# Reading a nanobody interface, side chain by side chain

The starting design is a 120-residue nanobody (VHH) set against an iron-binding protein from Alcaligenaceae. The target sequence may be one domain of that protein.

Target: MRYNAQVESYFKQPEHAGVIAIATAKAGSALAGSVQEGAAIKLSLGVDESGVIQQARFQAYGCGATIAAAEYACRWAEGKPVEQLASLTSAELMQALDLPAVKLHSAILAVEVLRDAGSKIVPSQGE

Starting nanobody: QVQLQESGGGLVQAGGSLRLSCAASGSISSIKVMGWYRQAPGKEREFVAGILNFGLTGYADSVKGRFTISRDNDTVYLQMNSLKPEDTAVYYCAAGLEYDLLREEYYAYWGQGTQVTVSS

Structure prediction before any mutation:
Amino acid sequence: MRYNAQVESYFKQPEHAGVIAIATAKAGSALAGSVQEGAAIKLSLGVDESGVIQQARFQAYGCGATIAAAEYACRWAEGKPVEQLASLTSAELMQALDLPAVKLHSAILAVEVLRDAGSKIVPSQGE
Amino acid sequence: QVQLQESGGGLVQAGGSLRLSCAASGSISSIKVMGWYRQAPGKEREFVAGILNFGLTGYADSVKGRFTISRDNDTVYLQMNSLKPEDTAVYYCAAGLEYDLLREEYYAYWGQGTQVTVSS
């Protein structure tokens, strides 16, 4: 239970936890991880007509590092064009959060699910 | 103040199928996990399957590949295929307020149970 103050803030008060709350022109989501791995993240993206992420939200199963990694990925993604999502790496996320090496899986999962959600963006239905 | 009501139990021949349903009512907005436990006579209650409100599922090893849990809003289903006499038990629906799928102590609400009997 030794995380820095930023990681503790992210997992104790994850501002991006939840579901997409606004209607957007495009949306996508993905789920990565499993019960067997002890960690899983569902990440959702709401995207405007020009391809910019308006809102990112997540729901997570796992430890504080998993929650913090998902929170970071959502914060990083908001405001970016979908095409830029591939530029976030697990190494960058580990460094930004100063996560110990044993938590690498949480960073990999967050980056993986963010990219996967981006690849599944389609026009919103039901208008 | 969540109420859970199971249905769909009954008697079935080995190799057959049943579908259990569990309807949740009351103060259900905070439910994060729903699941199924079972208890055979003389045995401890054991986890069968669970589902988180965002779709993550988990299964006991003894039912993987045969049982499927699913959810439609406030109702959870357990499709049980290729039933064996060893599956005979009272099946309980359970619900919890935390994102923990496997640990029984995190399930705060329990149904009254429905009997499943698999004859050889």
């Amino acid at each position: 239970m030794r995380y820095n103050a930023q990681v503790e803030s992210y997992f104790k008060q994850p501002e991006h936890a939840g579901v997409i709350a606004i209607a957007t022109a495009k949306a996508g989501s993905a789920l990565a991880g499993s019960v067997q791995e002890g960690a899983a993240i569902k990440l959702s993206l709401g995207v405007d007509e020009s391809g910019v992420i308006q809102q990112a939200r997540f729901q997570a199963y796992g430890c504080g590092a998993t929650i913090a990694a998902a929170e970071y990925a959502c914060r990083w993604a908001e405001g970016k064009p979908v095409e830029q999502l591939a530029s976030l790496t697990s190494a960058e996320l580990m460094q930004a959060l100063d996560l110990p090496a044993v938590k690498l899986h949480s960073a990999i999962l967050a980056v993986e699910v963010l990219r996967d959600a981006g690849s599944k963006i389609v026009p919103s239905q039901g208008e | 103040q969540v109420q859970l009501q199971e249905s769909g139990g009954g008697l079935v021949q080995a190799g057959g199928s049943l579908r259990l349903s569990c309807a949740a009512s009351g103060s259900i907005s905070s439910i994060k996990v729903m699941g199924w436990y079972r208890q055979a006579p003389g045995k401890e209650r054991e986890f069968v399957a669970g589902i988180l409100n965002f779709g993550l599922t988990g299964y006991a090893d003894s039912v993987k590949g045969r049982f499927t849990i699913s959810r439609d809003n406030d109702t959870v289903y357990l499709q049980m295929n290729s039933l064996k006499p060893e599956d005979t038990a009272v099946y309980y629906c359970a619900a919890g307020l935390e994102y923990d799928l496997l640990r029984e102590e995190y399930y705060a609400y329990w149904g009254q149970g429905t009997q499943v009997t698999v004859s050889s």

Every structure and binding effect described here is computed, not measured. Numbering runs sequentially along each chain, without an antibody scheme.

The nanobody sits against target strands and a neighboring helix. In its CDR2 loop, Leu52 rests on target Tyr61, and Phe54 lies across target Leu31, Lys42, Gln59 and Ala60. Leu56 meets the target's Ser34, Val35, Ala40 and Tyr61. Asn53 and CDR3's Tyr99 hydrogen-bond to target Gln59, while Leu102 touches target Val35.

Each design changes nanobody residues in the incumbent, the best design so far, and is compared with it.

## CDR2 and the target's strands

Problem: What does Phe54Ala do to the starting design?

Solution: Predicted affinity decreases sharply, and the nanobody no longer has a reliable placement. Phenylalanine spans target Leu31, Lys42, Gln59 and Ala60. Alanine's methyl group probably leaves most of that surface uncovered.

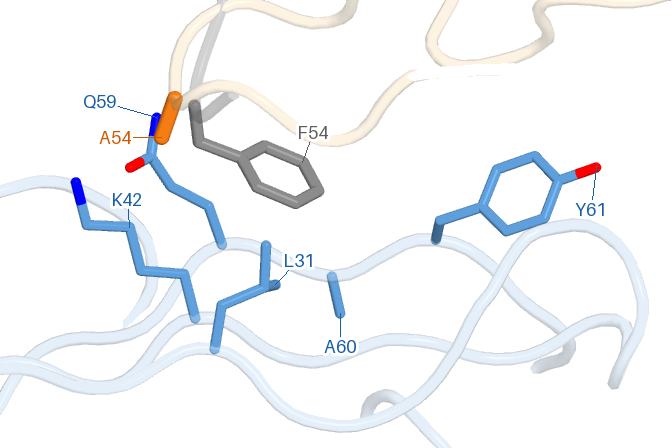
Phe54Ala, laid onto the earlier pose, near target Leu31, Lys42 and Gln59, with the old side chain gray, the new one orange and target residues blue. Each close-up shows one of several predicted models, with close polar atoms joined by dashes; some don't hold up in repeat predictions, and the text doesn't count them.

Problem: How does Leu52Tyr/Phe54Trp fare?

Solution: It comes out far behind in the prediction, with no dependable binding mode. Both side chains grow, one beside target Tyr61 and the other over the Leu31 and Lys42 surface. Crowding is plausible, but either change could be responsible.

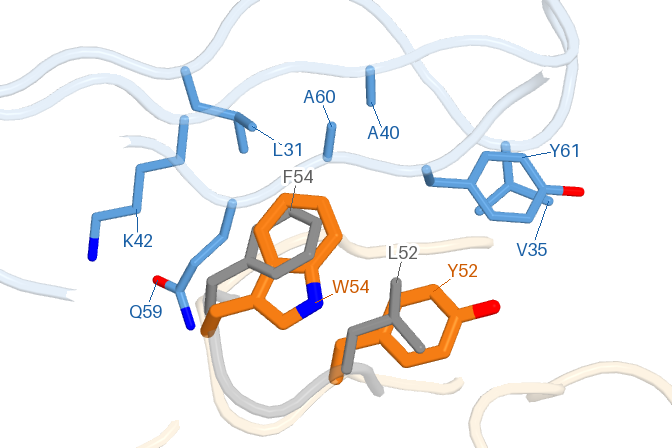
Leu52Tyr/Phe54Trp near target Leu31, Lys42, Gln59 and Tyr61.

Problem: What follows from exchanging side chains with Phe54Leu/Leu56Phe?

Solution: The exchange is expected to reduce affinity greatly, and the docking becomes uncertain. Position 54 loses its flat ring, while position 56 gains one where leucine fits among target Val35, Ala40 and Tyr61. Both stay hydrophobic, which suggests that shape matters at one or both.

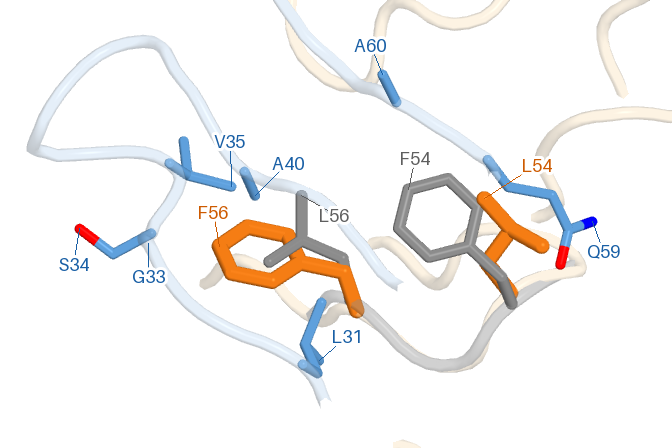
Phe54Leu/Leu56Phe, laid onto the earlier pose, near target Leu31, Val35, Ala40 and Gln59.

Problem: What is the effect of Phe54Ser?

Solution: Predicted affinity decreases steeply, and no trustworthy pose emerges. Serine offers a hydroxyl to a site that includes target Lys42 and Gln59, but like alanine it is short. The ring's broad contact, probably including the carbon portions of those polar side chains, seems to be what counts.

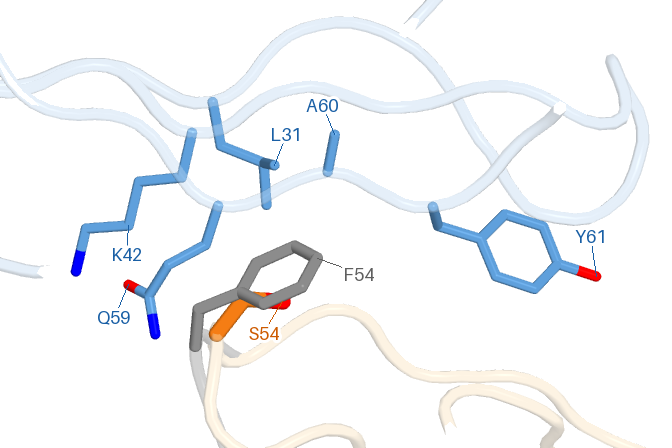
Phe54Ser, laid onto the earlier pose, near target Leu31, Lys42 and Gln59.

## Around target Val35 and Tyr61

Problem: How does Gly58Asp/Glu105Asp compare with the incumbent, still the starting design?

Solution: It comes out behind in the prediction. Gly58 only grazes target Val35, whereas Asp58 presses against it, and position 105 has no consistent contact in either form. Asn53 and Tyr99 both lose their hydrogen bonds to target Gln59. A carboxylate against valine may unsettle the interface, although neither change is tested alone.

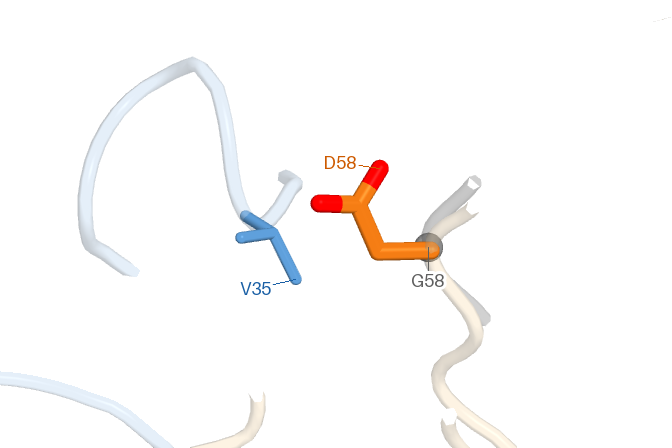
Gly58Asp beside target Val35.

Problem: What happens with Leu101Ile in CDR3?

Solution: Predicted affinity increases, and this design becomes the incumbent. Leucine merely brushes target Val35 and Tyr61, while isoleucine settles against both. The two are isomers, so branching nearer the backbone appears to put the same nonpolar bulk in a more useful place.

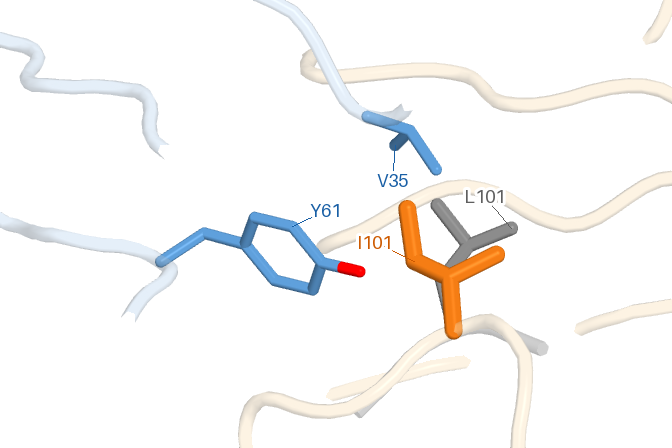
Leu101Ile beside target Val35 and Tyr61.

Problem: Next door, what does Asp100Met do?

Solution: Predicted affinity is essentially unchanged, so Asp100 stays. Both side chains make only glancing contact with target Tyr61. Trading a charge for a flexible nonpolar chain apparently achieves little when it builds no closer contact.

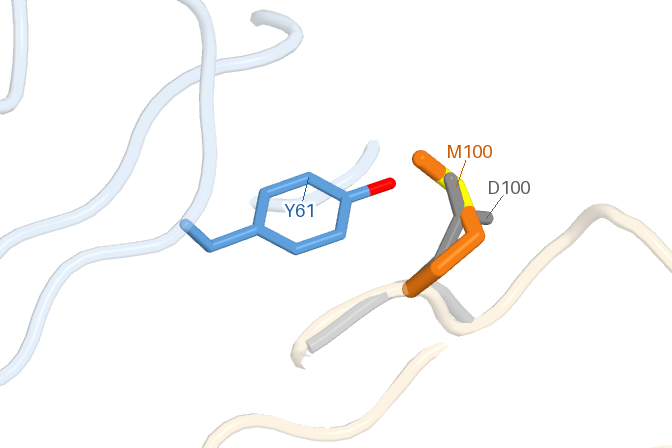
Asp100Met beside target Tyr61.

Problem: How does the interface respond to Leu56Arg?

Solution: This change is expected to reduce affinity severely, and it leaves the nanobody's position unresolved. Leucine occupies a mostly nonpolar patch formed by target Ser34, Val35, Ala40 and Tyr61. Arginine is probably too long for it, and its charge would be costly to bury there.

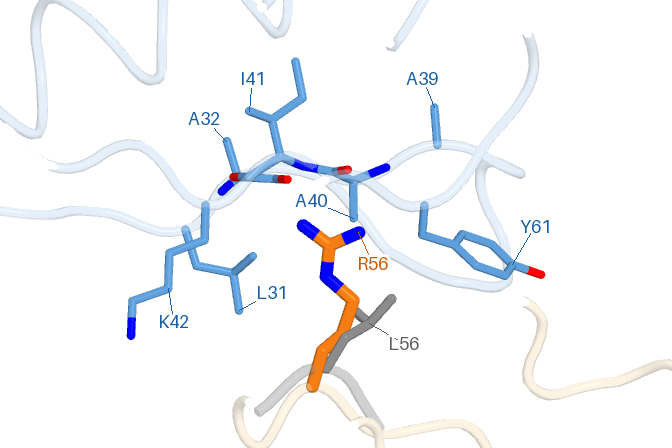
Leu56Arg, laid onto the earlier pose, near target Leu31, Ala40, Lys42 and Tyr61.

Problem: Where does Asp100Glu/Ala108Asp stand?

Solution: It comes out ahead in the prediction, and both changes join Ile101 in the incumbent. Glu100 skims target Tyr61 just as aspartate does, and position 108 makes no lasting target contact before or after. The contacts do not explain the gain, and neither change can be credited alone.

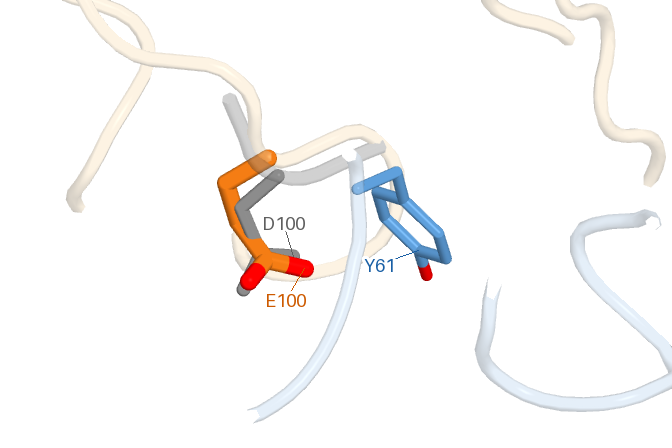
Asp100Glu beside target Tyr61.

## CDR2 between strand and helix

Problem: What does the prediction make of Leu56Tyr?

Solution: Affinity is expected to fall a long way, and the complex has no well-defined arrangement. Tyrosine puts a rigid ring and a hydroxyl where leucine nestles among target Val35, Ala40 and Tyr61. Together with the arginine result, this suggests a site with little room for larger side chains.

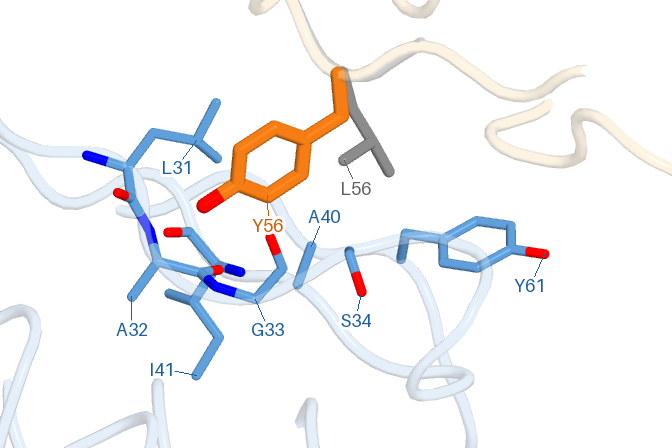
Leu56Tyr, laid onto the earlier pose, near target Leu31, Ser34, Ala40 and Tyr61.

Problem: What comes of Gly55Asp/Leu56Arg?

Solution: Predicted affinity decreases greatly, again without a reliable pose. Gly55 has no regular target contact, while Leu56 fills the patch by target Val35 and Ala40. Arg56 alone already causes a large predicted loss, and the adjacent aspartate does not rescue it. Asp55's own effect remains unknown.

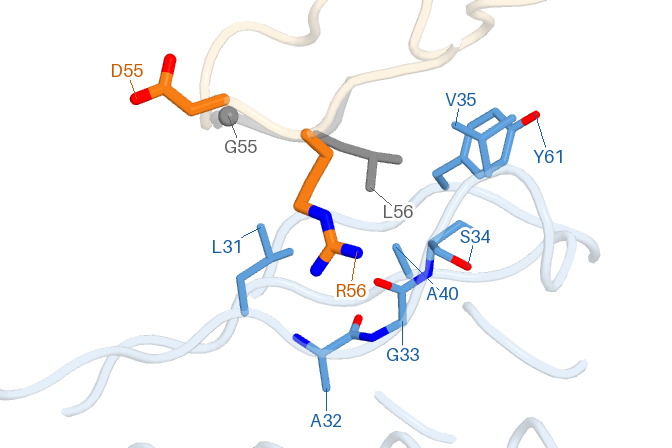
Gly55Asp/Leu56Arg, laid onto the earlier pose, near target Leu31, Val35, Ala40 and Tyr61.

Problem: How does Leu52Phe perform?

Solution: It is expected to enhance affinity, and Phe52 is carried forward. Like leucine, it rests on target Tyr61, but Leu56 now also reaches target Leu31, and Tyr99 lies against target Ala60. An aromatic partner for Tyr61 may seat both loops more snugly. A ring therefore fits here, so the earlier Leu52Tyr/Phe54Trp result may stem from the extra hydroxyl, the tryptophan or both.

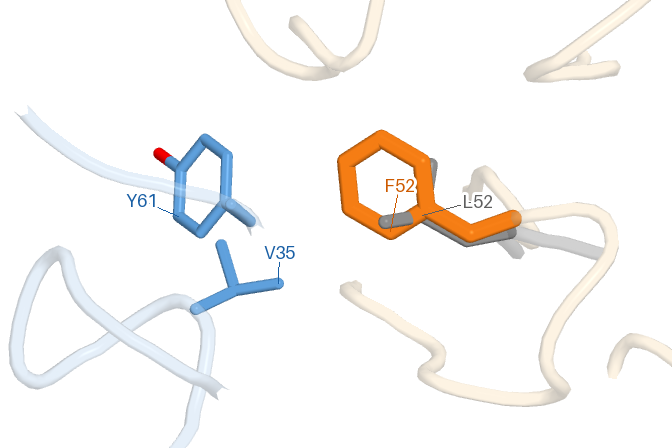
Leu52Phe near target Val35 and Tyr61.

## CDR3 along target Gln59 to Tyr61

Problem: What is the result of Phe52Leu/Tyr99Glu?

Solution: The design comes out far behind in the prediction. Leu52 still meets target Tyr61, though it gives up phenylalanine's advantage. Tyr99 hydrogen-bonds to target Gln59 and lies against Gln59 and Ala60, whereas Glu99 only brushes Ala60 and Tyr61. Asn53 loses its bond to Gln59 too. Both changes probably contribute.

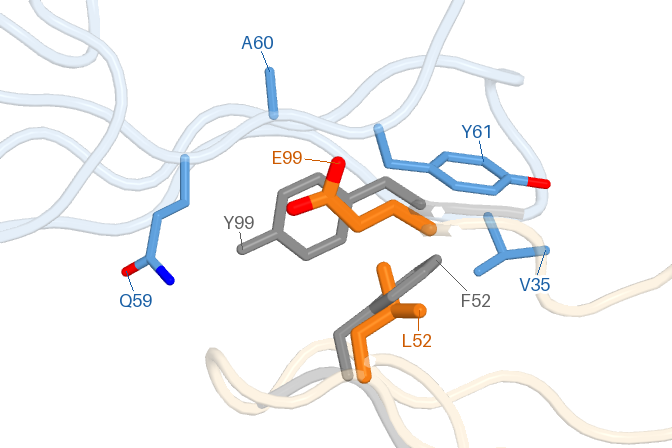
Phe52Leu/Tyr99Glu near target Gln59, Ala60 and Tyr61.

Problem: How do the paired changes Tyr99His/Ile101Val play out?

Solution: Predicted affinity decreases heavily, and no convincing placement remains. Histidine can hydrogen-bond but may be too short to reach target Gln59 as tyrosine does. Valine keeps isoleucine's branching with less bulk for target Val35 and Tyr61. Their separate effects cannot be told apart.

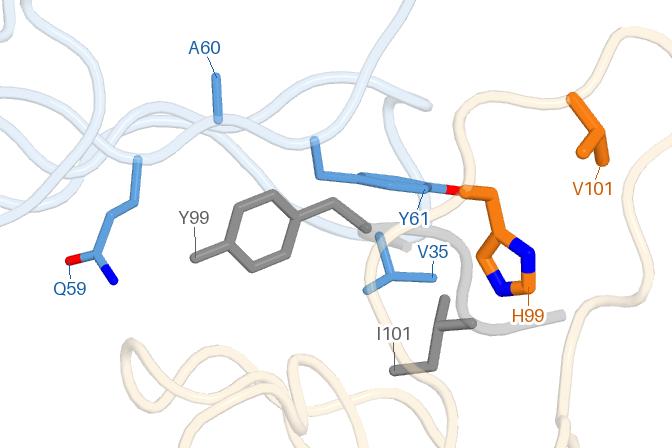
Tyr99His/Ile101Val, laid onto the earlier pose, near target Val35, Gln59, Ala60 and Tyr61.

Problem: What does Glu100Trp bring about?

Solution: It is expected to reduce affinity substantially. Where glutamate hardly meets target Tyr61, tryptophan lies against Tyr61, Gly62 and Cys63. It hydrogen-bonds to the backbone of target Gly38, and its own backbone bonds with that of Gly62.

The pose shifts, however. Nanobody Lys32 and Val33 now touch target Tyr61, and Phe47 touches target Val35, but Asn53 loses its bond to Gln59 and Leu56 leaves Val35 and Ala40. The new contacts apparently fail to repay the loss of those CDR2 interactions.

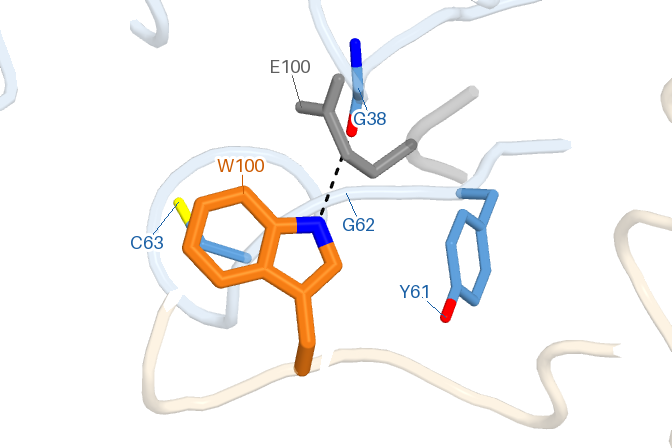
Glu100Trp, with the old binder laid onto the new pose, near target Gly38, Tyr61, Gly62 and Cys63.

Problem: What does Tyr99Ile mean for the design?

Solution: Predicted affinity decreases by a wide margin, and the binding mode becomes uncertain. Isoleucine has neither a hydroxyl for target Gln59 nor a flat ring to lay against Gln59 and Ala60. As with the glutamate and histidine designs, the likely lesson is that this site needs tyrosine's combination of reach, surface and hydrogen bonding.

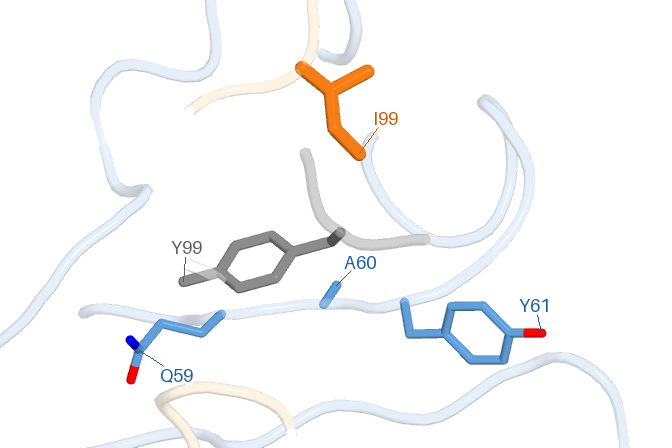
Tyr99Ile, laid onto the earlier pose, near target Gln59, Ala60 and Tyr61.

## The interface as a whole

The best design carries Leu52Phe/Asp100Glu/Leu101Ile/Ala108Asp. It comes out far ahead of the start in the prediction, and its interface is modelled with confidence.

Final nanobody: QVQLQESGGGLVQAGGSLRLSCAASGSISSIKVMGWYRQAPGKEREFVAGIFNFGLTGYADSVKGRFTISRDNDTVYLQMNSLKPEDTAVYYCAAGLEYEILREEYYDYWGQGTQVTVSS

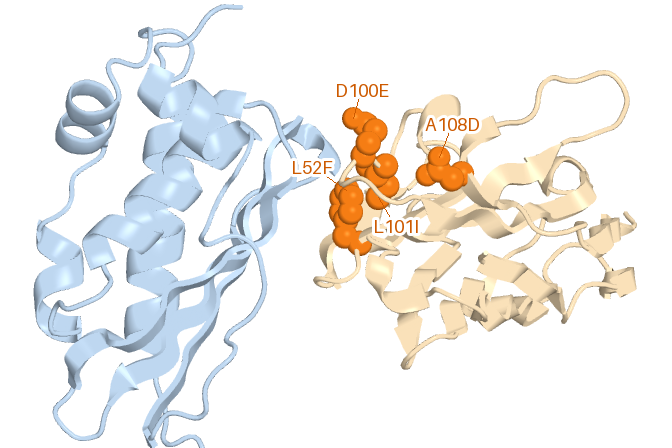
The final complex, with the target pale blue, the nanobody pale orange and side chains that differ from the start as orange spheres.

The predictions favor a closely fitted, largely nonpolar interface. In CDR2, that means phenylalanine at 52 against target Tyr61, phenylalanine at 54 over target Leu31, Lys42 and Gln59, and leucine at 56 among target Leu31, Val35, Ala40 and Tyr61. In CDR3, isoleucine at 101 suits target Val35 and Tyr61, with Leu102, never varied, also covering Val35.

The polar anchor is target Gln59, hydrogen-bonded by the nanobody's Asn53 and Tyr99. Glu100 and Asp108 are favored as a pair, for reasons the contacts do not reveal.

The predictions disfavor small side chains at 54, bulky or charged ones at 56, replacing Tyr99 and tryptophan at 100. Aspartate at 58 is suspect, though never tested alone. Added contact is favored when it preserves the nonpolar fit and the bonds to Gln59, and disfavored when it comes at their expense.